Nanobody mutations against PTS lactose/cellobiose transporter subunit IIA

The binder covered a helical surface, lined with acidic, basic and some hydrophobic side chains, on the PTS lactose/cellobiose transporter subunit IIA from Lactobacillales. All structures and binding effects described here were computed rather than measured.

Target sequence: MMKSNTQSNENLDAAMNLIVNGGNARSSAMAAIKAARMGDFETAAAKLAEADTYIKEAHTKETALLTAEASGEPVNITLLMIHGQDHLMNAITIRDLADEFITLYQRQAKQ

Starting nanobody (VHH): QVQLQESGGGLVQPGGSLRLSCAASGTDLEYSSLGWYRQAPGKERELVASIGISGSTTYAESVEGRFTISRDNVKNTLYLQMNSLKPEDTAMYYCRDRSEPSWGQGTQVTVSS

Residues were numbered sequentially along each chain, without an antibody numbering scheme. At the start, the binder's CDR1 touched target H59 and R95, CDR2 reached I55, I92, D96 and R107, and CDR3 met D52, K56 and D99. Each candidate was made from, and compared with, the parent sequence, meaning the best design up to that point.

Candidate 1. The predicted effect of Y to F at position 31 on binding was a reduction. Binder Y31, in CDR1, had rested against target H59, and the variant could not be placed on the target with confidence. Phenylalanine keeps the ring and lacks only the hydroxyl, which had no modelled hydrogen bond to the target, so the contacts did not explain the loss.

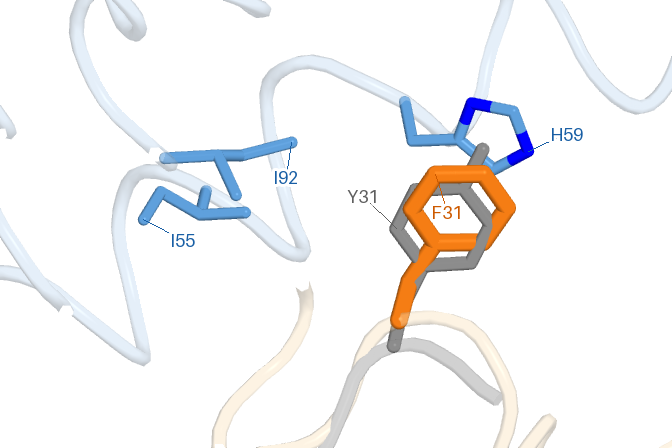
Y to F at position 31 near target I55, H59 and I92, with the old side chain gray, the new one orange and target residues blue. Dashes in these pictures mark polar contacts in a single prediction; the text goes by what most predictions agree on, which may be fewer bonds.

Candidate 2. With R to G at position 98, the binder's predicted affinity fell. In CDR3, R98 had formed a salt bridge with target D99, although it also lay near the like charge of target R95. The glycine variant had no reliable pose, perhaps because glycine offers no polar side chain to this charged area and makes a loop more flexible.

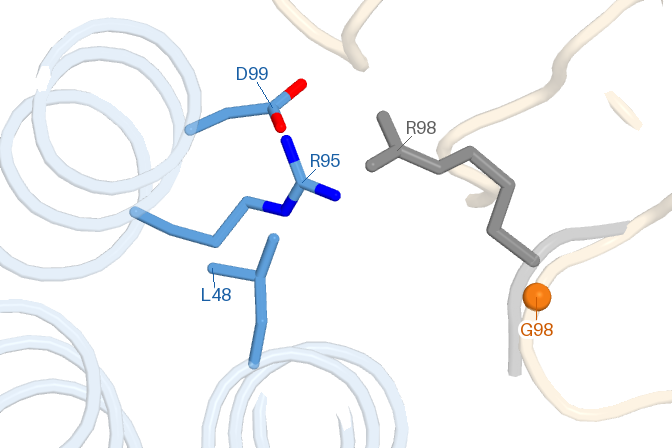
R to G at position 98, laid onto the parent's pose, with target L48, R95 and D99.

Candidate 3. For the variant with I to Y at position 53, predicted affinity increased greatly. This CDR2 isoleucine had packed against target I55 and I92, with a backbone hydrogen bond to D96. Tyrosine kept those contacts, extended the packing to target D52 and R95, and hydrogen-bonded to D52. A ring with a polar tip seemed well suited to a hydrophobic patch rimmed by charges. Elsewhere, binder S50 and T58 gained a hydrogen bond and packing, respectively, with target D99, and framework E64 gained a salt bridge with target R107. This candidate became the parent sequence.

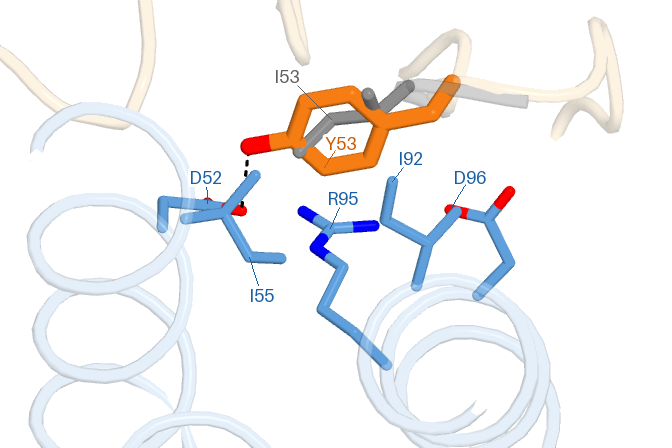
I to Y at position 53, with target D52, I55, I92, R95 and D96.

Candidate 4. With Y to D at position 53 and S to D at position 56, predicted binding trailed that of the parent sequence by a wide margin. Binder Y53 had covered target I55 and I92, while binder S56 had only grazed target D96. No dependable pose emerged. Removing the ring and adding negative charge near target D52 and D96 were both plausible causes, and the mutations were not tested separately.

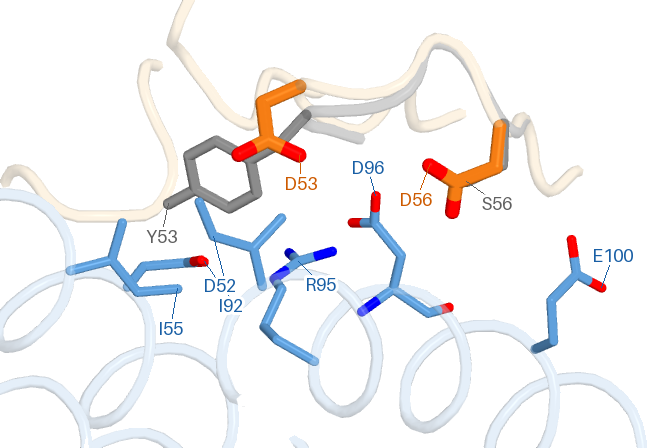
Y to D at position 53 and S to D at position 56, laid onto the parent's pose, with target D52, I55, I92, R95, D96 and E100.

Candidate 5. The computed effect of S to N at position 50 was weaker binding. Asparagine preserved this CDR2 position's hydrogen bond to target D99, and binder Y31, S33 and Y53 picked up packing against target I92, D52 and D96, respectively. Binder T58, however, lost its packing on target D99. The larger side chain may have shifted how the loop sat, at a cost the new contacts did not repay.

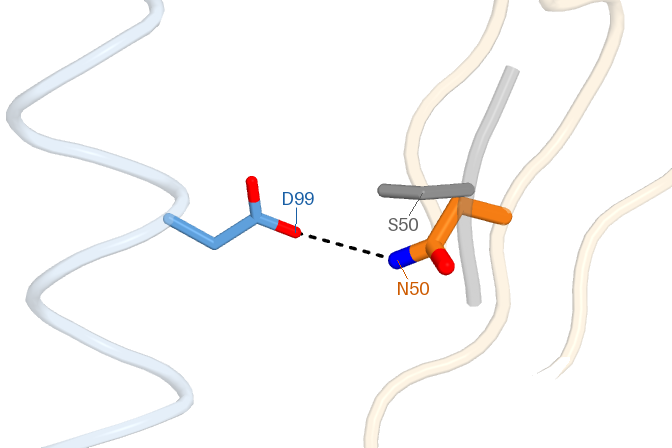
S to N at position 50, with target D99.

Candidate 6. When the binder was modified by Y to I at position 53 and E to D at position 100, its predicted affinity fell sharply. The first mutation removed the ring that had reached target D52 and R95, and the second shortened a CDR3 side chain that had formed a salt bridge with target K56. The variant's placement was uncertain. Isoleucine had supported a pose in the starting design, so the shorter acid may have contributed, but its share was not isolated.

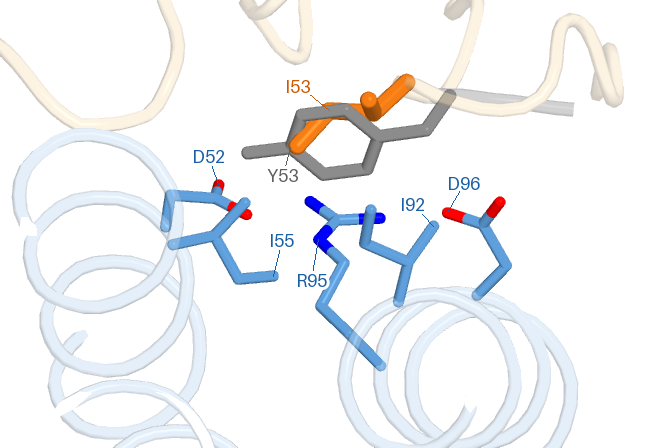
Y to I at position 53, with target D52, I55, I92, R95 and D96.

Candidate 7. The expected affinity of the variant with S to R at position 54 and T to S at position 58 decreased. Binder S54 had held target D96 through backbone and side-chain hydrogen bonds, whereas arginine bonded to target T93 instead. At position 58, serine traded threonine's packing on target D99 for a hydrogen bond to T103. Both CDR2 residues thus left their acidic partners, and either exchange could have been costly.

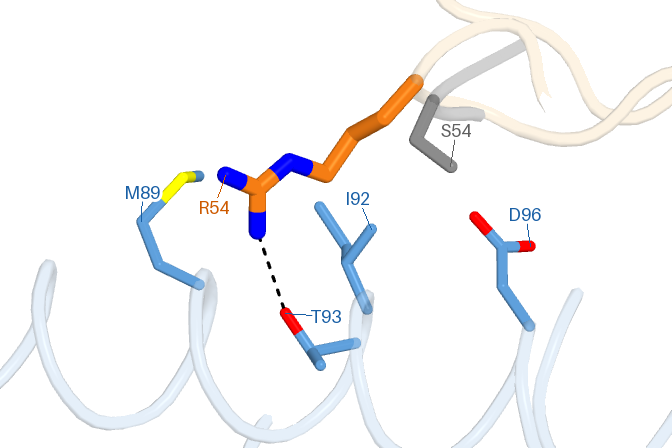
S to R at position 54, with target M89, I92, T93 and D96.

Candidate 8. Modelled binding by the variant with R to I at position 98 lagged far behind that of the parent sequence. Isoleucine could not replace the arginine's salt bridge to target D99, and no confident pose was found. A branched, nonpolar side chain was probably a poor match for the charges around this position.

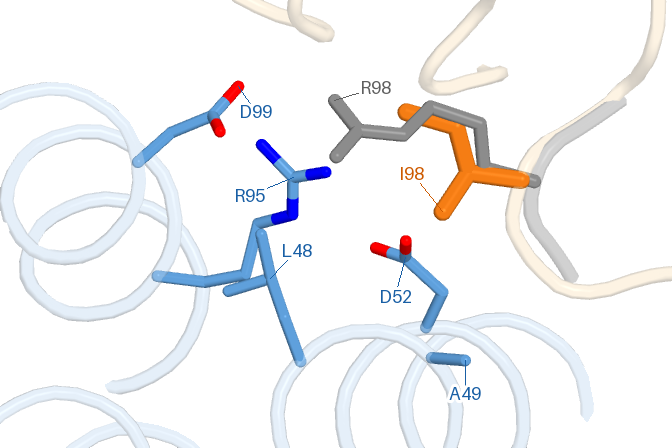
R to I at position 98, laid onto the parent's pose, with target L48, A49, D52, R95 and D99.

Candidate 9. The predicted effect of E to R at position 30 together with S to A at position 33 was an improvement. Neither residue at position 30 made a lasting contact with the target. Binder S33 had hydrogen-bonded to target R95, while alanine only brushed D52 and R95. The direct contacts did not account for the gain, although the charge reversal may have suited the target's many acidic residues. Neither CDR1 mutation could be credited alone, and both were carried into the new parent sequence.

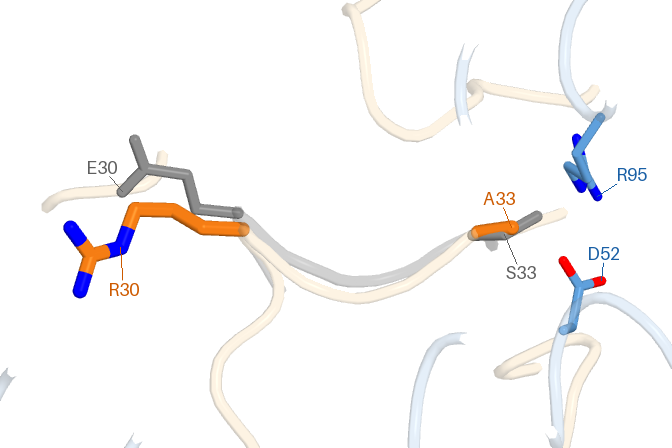
S to A at position 33 and E to R at position 30, with target D52 and R95.

Candidate 10. With W replacing E at position 100, the binder's computed affinity dropped steeply. Binder E100 had formed a salt bridge with target K56, and tryptophan merely packed against that lysine. Contact with a bulky ring apparently could not substitute for the charge pair.

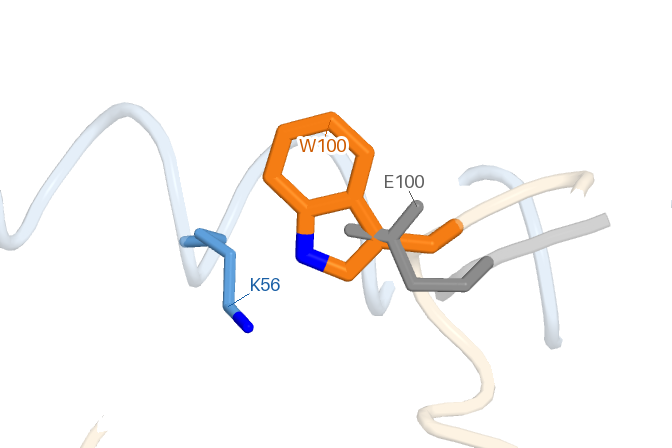
E to W at position 100, with target K56.

Candidate 11. For the variant with R to N at position 98, predicted affinity was roughly maintained. Asparagine gave up the salt bridge to target D99 but also escaped the like charge of target R95. It packed against target A49 and D52 and hydrogen-bonded to D52. Set beside glycine and isoleucine, this suggested that the position needed a polar partner for a target acid more than a positive charge as such. The parent sequence kept R98.

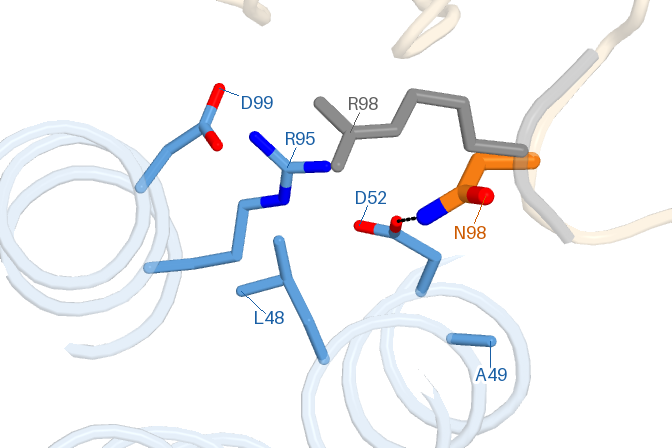
R to N at position 98, with target L48, A49, D52, R95 and D99.

Candidate 12. Predicted binding by the variant with S to K at position 56 fell short of that of the parent sequence. The CDR2 serine had hardly met target D96, and lysine formed a new salt bridge with target E100. At the same time, binder T58 lost its packing on target D99 and E100. The long side chain may have gained its charge pair at the expense of its neighbour's close fit.

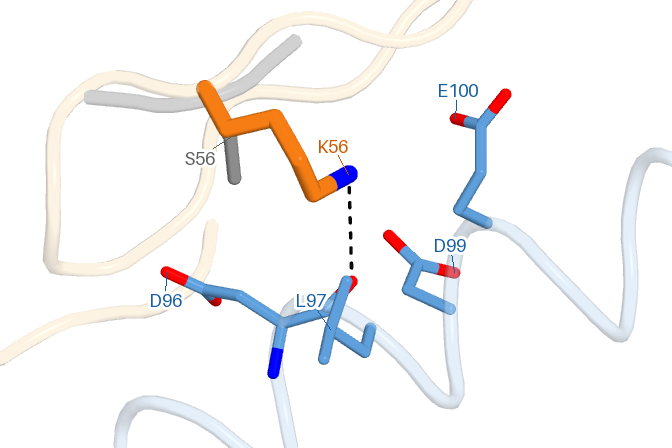
S to K at position 56, with target D96, L97, D99 and E100.

Candidate 13. The modelled effect of E to F at position 100 on binding was a reduction. Like tryptophan, phenylalanine replaced the salt bridge to target K56 with packing. Binder S32 gained a hydrogen bond to that lysine, which may have softened the loss, but both aromatic mutations pointed to a preference for negative charge here.

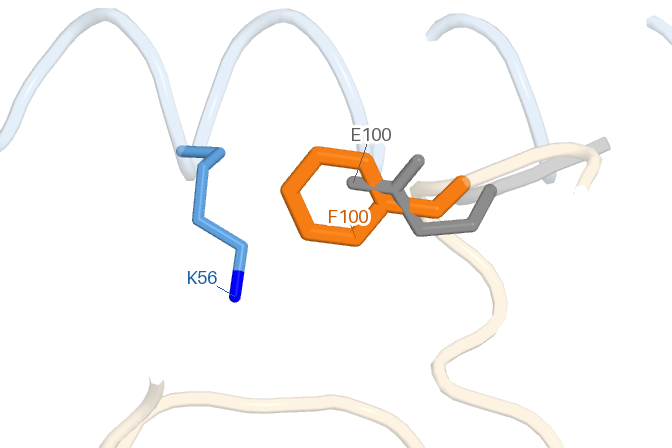
E to F at position 100, with target K56.

Candidate 14. After S to L at position 99, the binder's expected affinity fell a long way. The CDR3 serine had sat against target D52, and leucine touched both D52 and T53. Binder Y31 and A33 gained packing, and binder E61 formed a salt bridge with target K110. However, binder R98 lost its salt bridge to target D99, and T58 came away from target D99 and E100. The added bulk seemed to have moved the binder off more valuable contacts.

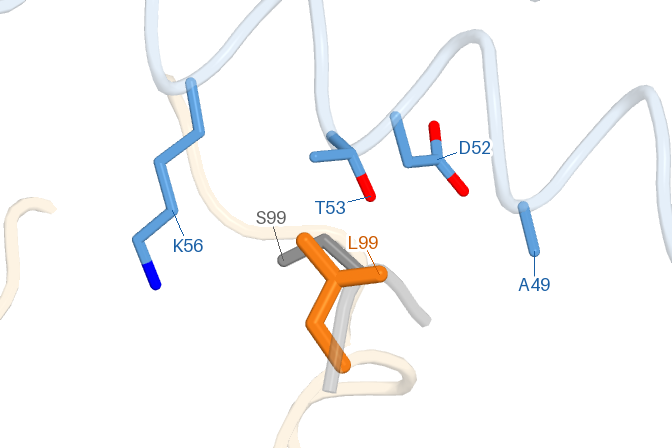
S to L at position 99, with target A49, D52, T53 and K56.

Candidate 15. The predicted affinity of the variant with Y to R at position 31 and S to V at position 50 decreased markedly. Binder Y31 had no steady target contact in this parent sequence, while S50 hydrogen-bonded to target D99, which a valine side chain cannot do. The variant gave no trustworthy pose. The missing hydroxyl was a possible cause, but position 31 had also been sensitive in candidate 1.

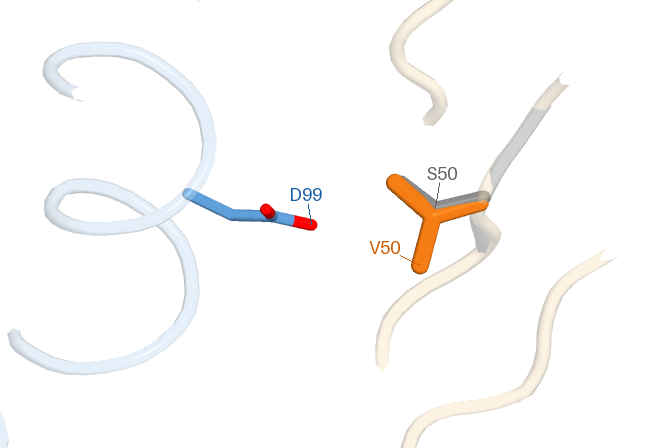
S to V at position 50, laid onto the parent's pose, with target D99.

Candidate 16. Computed binding by the variant with S to T at position 54 surpassed that of the parent sequence. Threonine retained the serine's backbone and side-chain hydrogen bonds to target D96 and added packing against the same residue. Its extra methyl group probably tightened the fit without disturbing the hydroxyl. The mutation was kept.

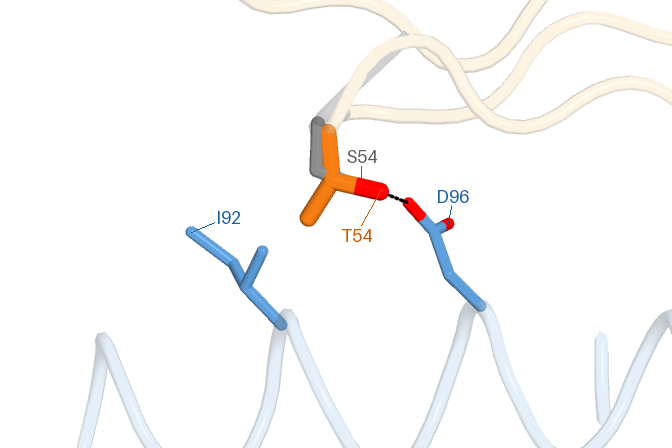
S to T at position 54, with target I92 and D96.

The best design overall was candidate 16, which carried E to R at position 30, S to A at position 33, I to Y at position 53 and S to T at position 54. Its interface was modelled with confidence, and its predicted binding was far better than that of the starting design.

Final sequence: QVQLQESGGGLVQPGGSLRLSCAASGTDLRYSALGWYRQAPGKERELVASIGYTGSTTYAESVEGRFTISRDNVKNTLYLQMNSLKPEDTAMYYCRDRSEPSWGQGTQVTVSS

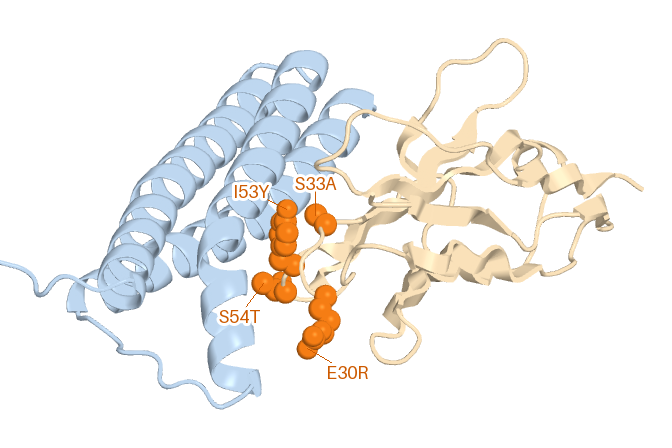
The whole final complex, with the target pale blue, the binder pale orange and side chains that differ from the start as orange spheres.

Against this target, the predictions favored an interface carried by CDR2 and CDR3. In CDR2, they favored tyrosine at position 53, covering target I55 and I92 and bonding to D52, along with small hydroxyl-bearing residues: T54 on target D96, S50 on target D99, and T58 against target D99 and E100. The binder's Y59 backbone and E64 side chain held target R107. In CDR3, the favored pattern was acidic D97 and E100 facing target K56, a small serine at position 99, and arginine or asparagine at position 98 to engage a target acid. In CDR1, R30 and A33 were favored as a pair, and Y31 was best left alone.

The predictions argued against aromatic rings at binder position 100, glycine or isoleucine at 98, and larger side chains at 50, 56 and 99. New contacts did not make up for displaced ones, and every modelled pose in which binder T58 lost its packing on target D99 came with weaker predicted binding.